Biochemist: The target is a dUTPase-like domain-containing protein from Paenibacillus, possibly just one domain of it: MSVFRLEAAPYTKVDSRYIESVDLTVSNIGAEPYEMLIHGYKPEGVFHVGLIHVPVGAVMSIPGLMTQYSSFGLLLVTNYHTFHTTGITAHVKNHGAVVAVFTQEDFTRMH

The starting binder is a nanobody, numbered sequentially along its chain: QVQLQESGGGLVQAGGSLRLSCAASGSIVSIILAGWYRQAPGKQRELVAHSFEDIGAQYADSVKGRFTISRDNAKNTVYLQMNSLKPEDTAVYYCNAFMLNGDKRMPQYWGQGTQVTVSS

Structure prediction before any mutation:
């Protein structure tokens, strides 16, 4: 099991004041398919809960996660040890334009 | 077959406390993401708290500082300690969890709910 978390707040490295939405891309560069739980949460509530299947060599797209300038968290959990085989790209957007890009190195690795 | 069973709900005076329990039973390897949700009559279900395995907890702003989520992995049980209860906390409380099962899949489970009623 692997756990990745990205958190955004005002006046932090991931500055939620400039983030209207997030587009996620998940890539499997390993030899085994896996499942990924994607959990998006804000103080106002959960804005995303999804379980996806990620085939070998696949690039999965989860666009349009609406965070609406609020503090938020993104939790990504896989059912296998995938720290070395999971690529993550988060394009954070404001008014339809990408204002920053975060990768798996920018997520806190937990467990 | 995995089941979640809530307990500990009831009627309490404003300012009082309750402790909710959520026991998981069946063929479980581990609890991954566990949470408490609540739904008041005529309202949408909302997140109250969620707990990640070994990383701490997150809370809705409306309960922060009053509620504490915890877990006992040996008992496959998740708790919600609710202090300083207000009438606005009146709702059905649901346990939710994603669990790693013996087949290495991560299905989601919901409990049946437990009623919490806070009187003035």
């Amino acid at each position: 099991m692997s756990v990745f978390r990205l958190e955004a707040a005002p006046y932090t490295k991931v500055d939620s004041r400039y983030i209207e939405s997030v587009d996620l891309t998940v890539s499997n560069i390993g030899a085994e398919p896996y499942e990924m739980l994607i959990h998006g949460y804000k103080p106002e509530g959960v804005f995303h809960v999804g379980l996806i299947h990620v085939p070998v060599g696949a690039v999965m797209s989860i666009p349009g996660l609406m965070t609406q300038y609020s503090s938020f968290g993104l939790l990504l959990v896989t059912n296998y040890h995938t720290f070395h085989t999971t690529g993550i790209t988060a394009h954070v957007k404001n008014h339809g334009a990408v204002v920053a890009v975060f990768t798996q190195e920018d997520f806190t690795r937990m467990h | 077959q995995v089941q979640l069973q809530e307990s500990g709900g009831g009627l309490v005076q404003a300012g009082g406390s309750l402790r909710l329990s959520c026991a998981a039973s069946g063929s479980i390897v581990s609890i991954i993401l566990a949470g408490w949700y609540r739904q008041a009559p005529g309202k949408q279900r909302e997140l109250v708290a969620h707990s990640f395995e070994d990383i701490g907890a997150q809370y809705a702003d409306s309960v922060k500082g009053r509620f504490t989520i915890s877990r006992d992995n040996a008992k496959n049980t998740v708790y919600l300690q609710m202090n300083s209860l207000k009438p606005e906390d009146t709702a059905v409380y649901y346990c939710n969890a994603f669990m790693l099962n013996g087949d290495k899949r991560m299905p989601q489970y919901w409990g049946q709910g437990t009623q919490v009623t806070v009187s003035s």

How does it sit?

Structural biologist: The structures and outcomes here all come from computer prediction, not measurement. The nanobody lies across the target's strands. In CDR1, I32 and L33 cover a largely hydrophobic patch including target L37, L75 and V77. CDR2 reaches target Y41, and the framework meets target V46. In CDR3, K104 and M106 make backbone hydrogen bonds to target N79 and E35 respectively, and R105 forms a salt bridge with that glutamate. This is our template until a variant ranks better.

Biochemist: What does M to L at position 106 do?

Structural biologist: It ranks far worse. The methionine lies among target E35, M36, L37, L51, V77 and T78. Shorter, branched leucine may fit differently, but the variant has no reliable pose to inspect.

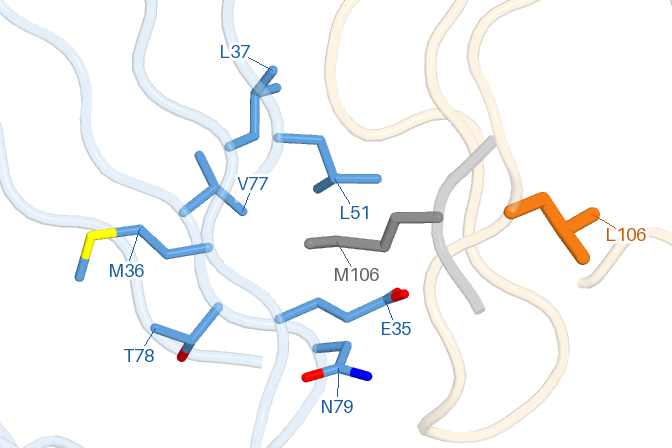
M to L at position 106, overlaid on the template's pose near target L37, L51 and V77, with the old side chain gray, the new orange and target residues blue. Throughout, dashed lines are the polar contacts of just the one model drawn; the text goes by what most predictions agree on, which may be fewer bonds.

Biochemist: And F to V at position 52, in CDR2?

Structural biologist: The ranking hardly moves, so F52 stays. Phenylalanine touches target L75, whereas valine meets target H39, and binder I32, L33 and H50 pick up contacts. Those gains may offset the lost ring.

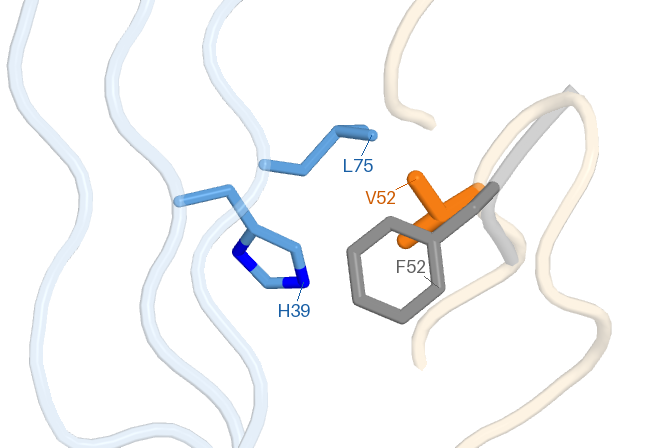
F to V at position 52 near target H39 and L75, with the old binder overlaid on the new pose.

Biochemist: What about M to V at position 106?

Structural biologist: That ranks worse, and its placement is uncertain. Valine is hydrophobic but probably too short to span target L37, L51 and V77 as methionine does.

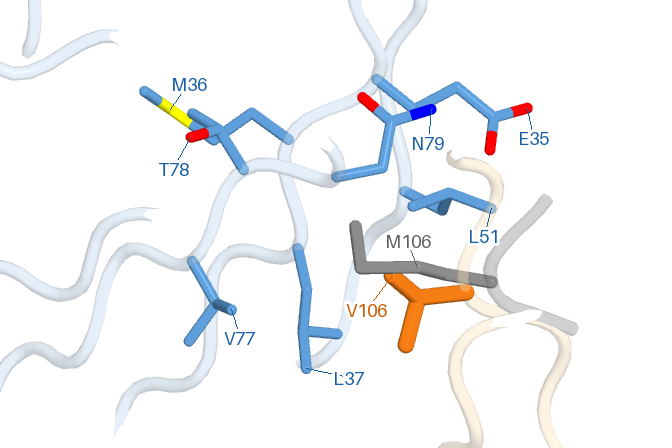
M to V at position 106, overlaid on the template's pose near target L37, L51 and V77.

Biochemist: How does K to N at position 104 fare?

Structural biologist: It ranks better and becomes the template. Asparagine keeps the backbone bond to target N79 and the contact with target Y80, and its amide adds a hydrogen bond to N79's backbone, plausibly steadying CDR3. Elsewhere, framework K64 gains a bond to the backbone of target P43.

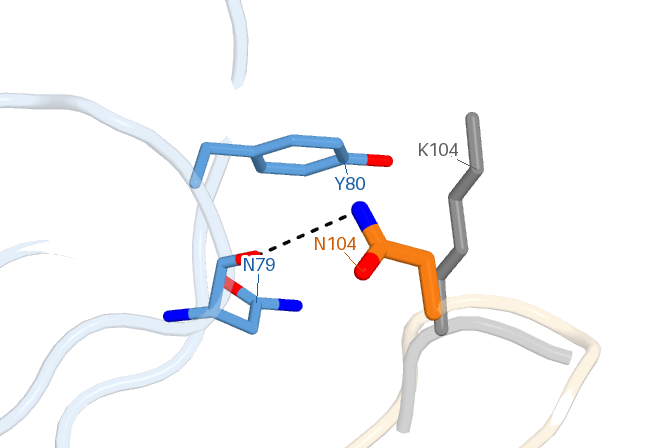
K to N at position 104, beside target N79 and Y80.

Biochemist: In CDR1, L to H at position 33?

Structural biologist: This variant ranks worse. Leucine touches target L37, H39 and V49, while histidine retains only H39. A polar ring seems a poor partner for the two aliphatic side chains.

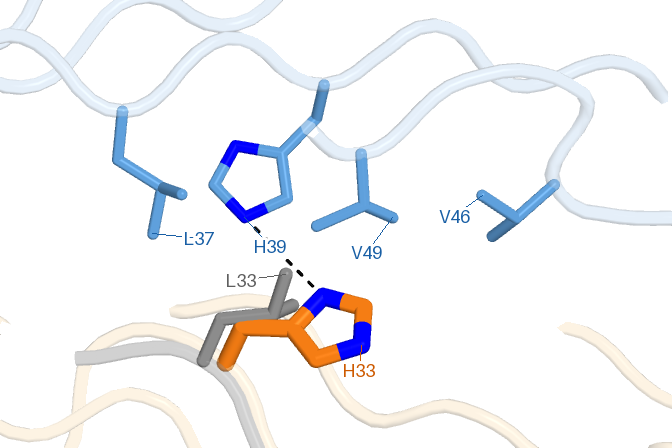
L to H at position 33, with target L37, H39, V46 and V49.

Biochemist: Suppose we combine I to V at position 32, L to T at position 100 and N to F at position 104.

Structural biologist: Together they rank far worse, with no dependable pose. In the template, these positions touch target M1, V77, N79 and Y80. Phenylalanine cannot make asparagine's side-chain hydrogen bond, but no single replacement can be blamed.

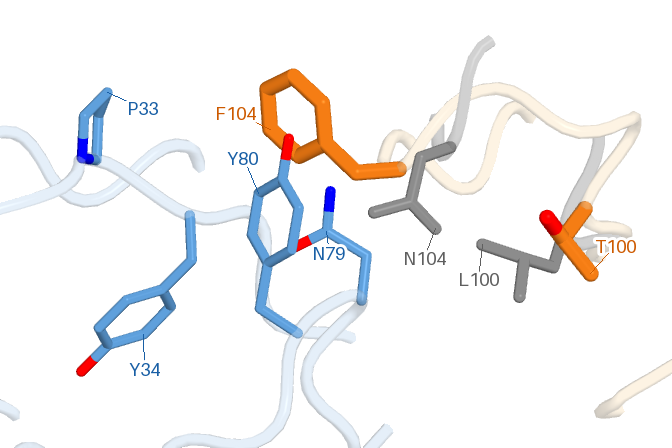
N to F at position 104 and L to T at position 100, overlaid on the template's pose near target N79 and Y80.

Biochemist: And N to I at position 104, alone?

Structural biologist: It ranks worse. The backbone bond to target N79 survives, but the side-chain bond and the contact with target Y80 disappear. That suggests the amide is useful here.

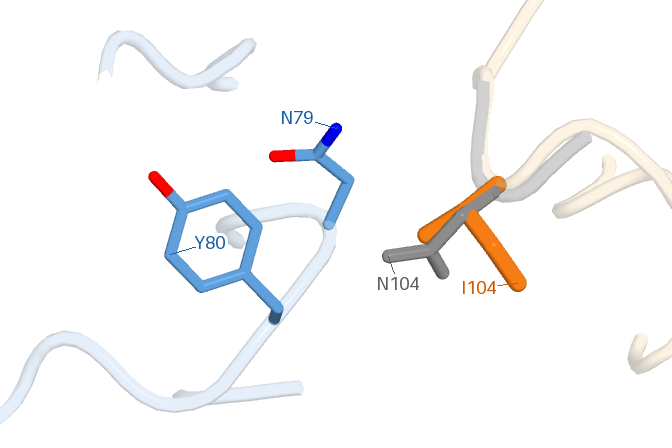
N to I at position 104, beside target N79 and Y80.

Biochemist: What of F to Y at position 98, L to S at position 100 and P to V at position 107?

Structural biologist: These CDR3 replacements rank level with the template and are not kept. Either ring covers target L37, V49 and L51, and position 107 still only grazes L51. Serine loses leucine's contact with target N79, and binder N104 loses its side-chain bond, so that bond is evidently not the whole story.

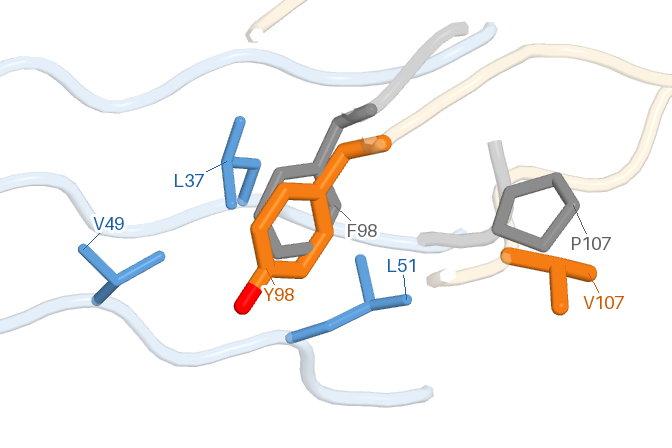
F to Y at position 98 and P to V at position 107, with target L37, V49 and L51.

Biochemist: How about L to Q at position 100, N to E at position 104 and M to W at position 106?

Structural biologist: That variant ranks far worse and cannot be placed with confidence. Tryptophan might crowd methionine's site, and glutamate brings a charge toward target N79 and Y80, but the three effects cannot be separated.

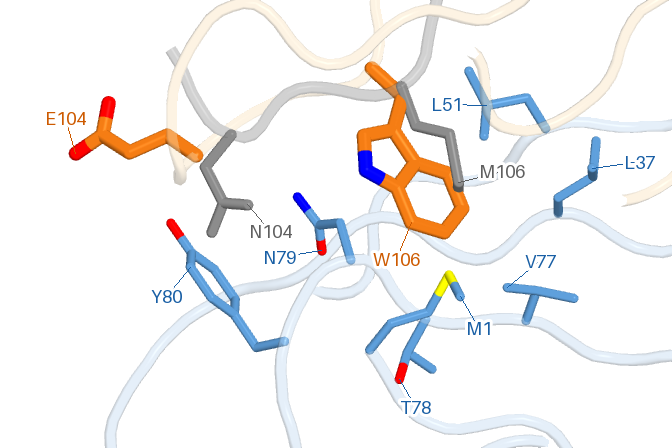
M to W at position 106 and N to E at position 104, with target L37, L51, N79 and Y80.

Biochemist: What does I to V at position 32 do by itself?

Structural biologist: It ranks better, so V32 joins N104 in the template. Valine touches target M1 and V77 just as isoleucine does. Contacts shift at binder I55, F98 and M106, but they don't clearly explain the gain.

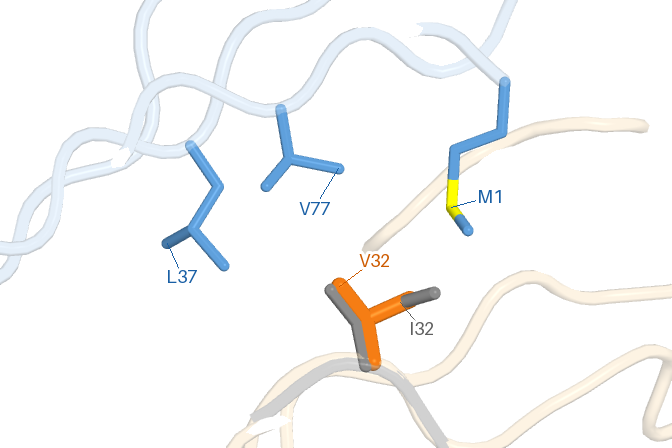
I to V at position 32, with target M1, L37 and V77.

Biochemist: And A to G at position 34, also in CDR1?

Structural biologist: Glycine ranks worse. Neither residue has a lasting contact with the target, so the cost may lie in a looser binder backbone.

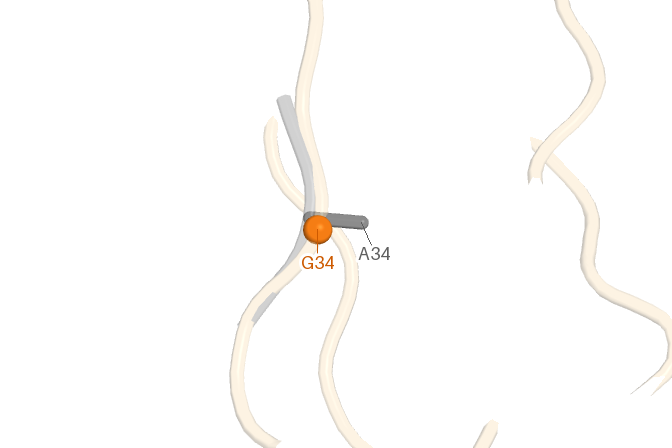
A to G at position 34, with no target residue near enough to draw.

Biochemist: What if A to G at position 34 comes with G to S at position 102 and P to A at position 107?

Structural biologist: The ranking is about unchanged, and the template stays. Positions 34 and 102 remain off the interface, and 107 still brushes target L51. The CDR3 pair appears to offset the glycine, though the contacts don't show how.

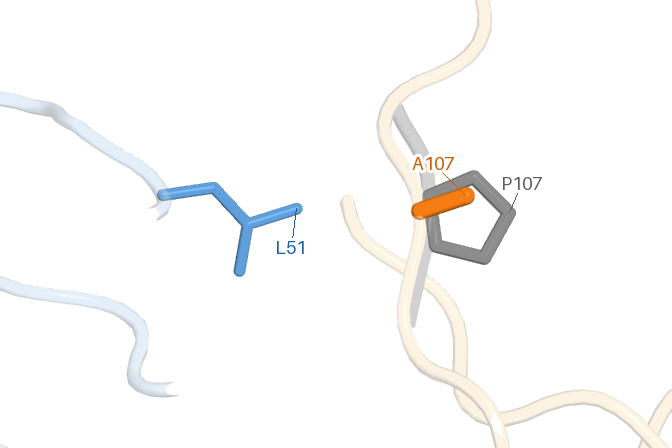
P to A at position 107, beside target L51.

Biochemist: How does M to L at position 106 fare on this template?

Structural biologist: It ranks far worse. Leucine keeps the backbone bond to target E35 and the contact with L51, but trades target L37 and V77 for N79. Losing that hydrophobic packing may be costly in this setting.

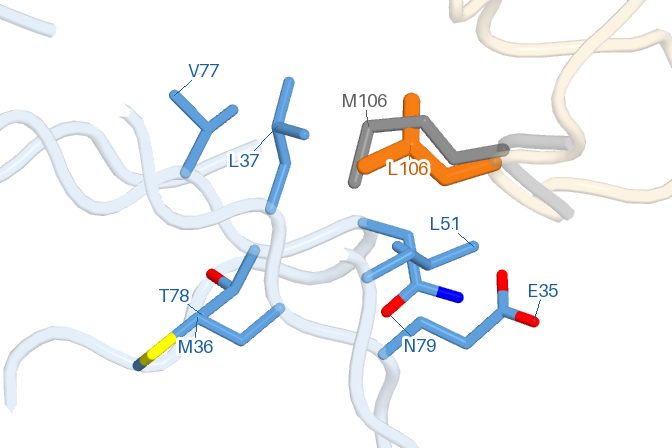
M to L at position 106, with target E35, L37, L51, V77 and N79.

Biochemist: Take S to I at position 30, N to R at position 104 and M to L at position 106.

Structural biologist: The combination ranks far worse. Position 30, in CDR1, stays clear of the target, and arginine lacks asparagine's extra bond to target N79. Leucine again loses target L37 and V77, and could account for the drop alone.

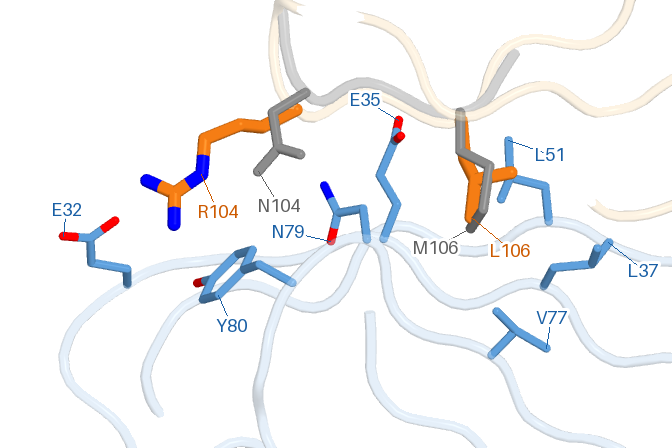
M to L at position 106 and N to R at position 104, with target E35, L51, N79 and Y80.

Biochemist: And D to G at position 54, G to P at position 56 and M to L at position 106?

Structural biologist: This ranks better, and all three enter the template. Leucine still lacks target L37 and V77, so the CDR2 pair apparently more than compensates. Unlike the aspartate, G54 skims target R5 and M110, while position 56 stays out of contact. Binder I55 trades target M110 for Y41 and L75, and binder Q58 gains target V46. Glycine and proline may reshape the turn, though neither is tested alone.

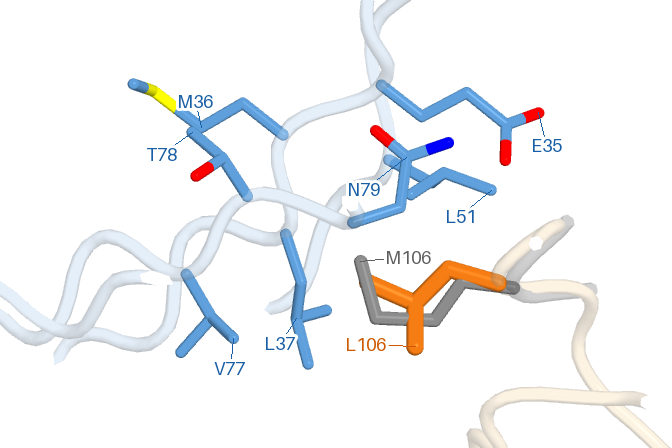
M to L at position 106, with target E35, L37, L51 and V77.

Biochemist: What about L to S at position 106?

Structural biologist: Serine ranks far worse, leaving no trustworthy pose. A small polar group probably cannot replace leucine's packing against target L51.

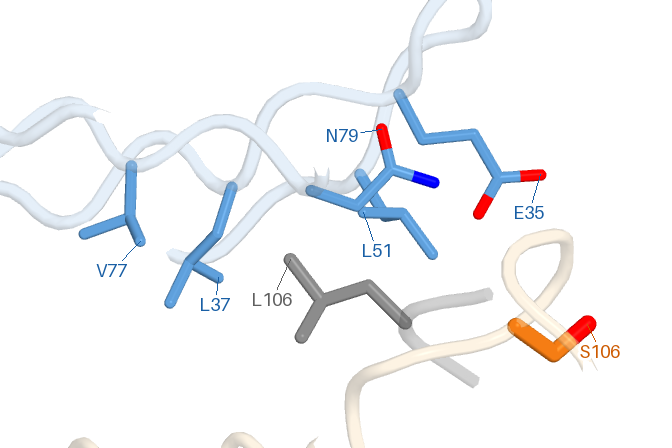
L to S at position 106, with target E35, L37 and L51.

Biochemist: In CDR2, A to P at position 57?

Structural biologist: It ranks much the same, so alanine stays. Neither residue steadily touches the target, and the backbone seems to tolerate proline.

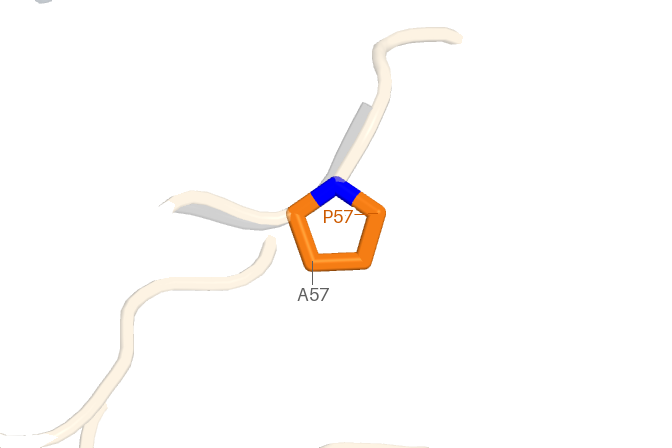
A to P at position 57, with no target residue near enough to draw.

Biochemist: And V to I at position 29, N to Q at position 104 and P to A at position 107?

Structural biologist: The variant ranks better and becomes the template. Glutamine preserves both bonds to target N79 and the contact with Y80. Position 29 stays off the interface, and 107 still grazes target L51. Binder F98 regains target L51 and binder L106 reaches target L37, perhaps through a resettled CDR3, but no one replacement can take the credit.

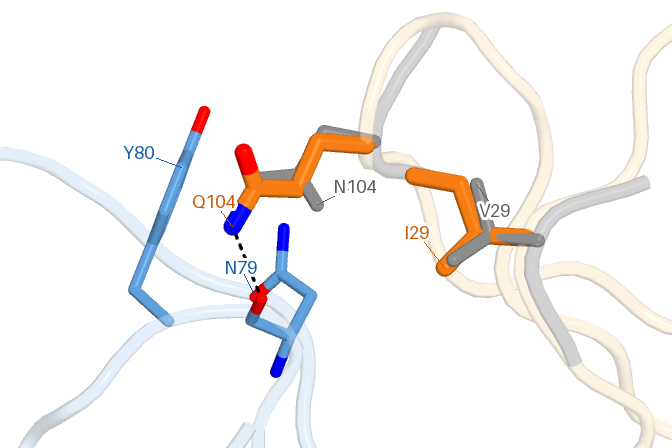
N to Q at position 104 and V to I at position 29, with target N79 and Y80.

Biochemist: Which design is best overall?

Structural biologist: That one, which ranks far better than the start and has a confidently predicted interface. It carries I29, V32, G54, P56, Q104, L106 and A107: QVQLQESGGGLVQAGGSLRLSCAASGSIISIVLAGWYRQAPGKQRELVAHSFEGIPAQYADSVKGRFTISRDNAKNTVYLQMNSLKPEDTAVYYCNAFMLNGDQRLAQYWGQGTQVTVSS

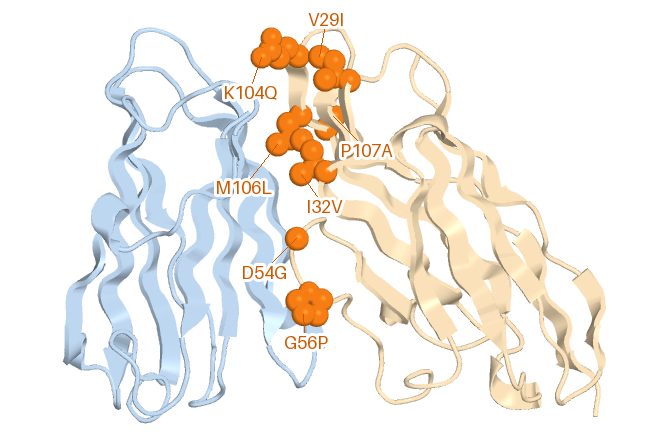
The final complex, with the target pale blue, the binder pale orange and side chains changed from the start as orange spheres.

Biochemist: So what does this target want from a binder?

Structural biologist: The predictions favor hydrophobic cover over its strands: binder V32 on target V77, binder L33 and an aromatic ring at 98 on target L37 and V49, and binder I55 on target Y41 and L75. In CDR3, they favor an amide at 104 bonding to target N79, with binder R105, never varied, pairing with target E35. Position 106 needs a fairly long hydrophobic side chain: methionine, or leucine when G54 and P56 accompany it. They disfavor valine or serine at 106, histidine at 33, isoleucine at 104 and glycine introduced alone at 34.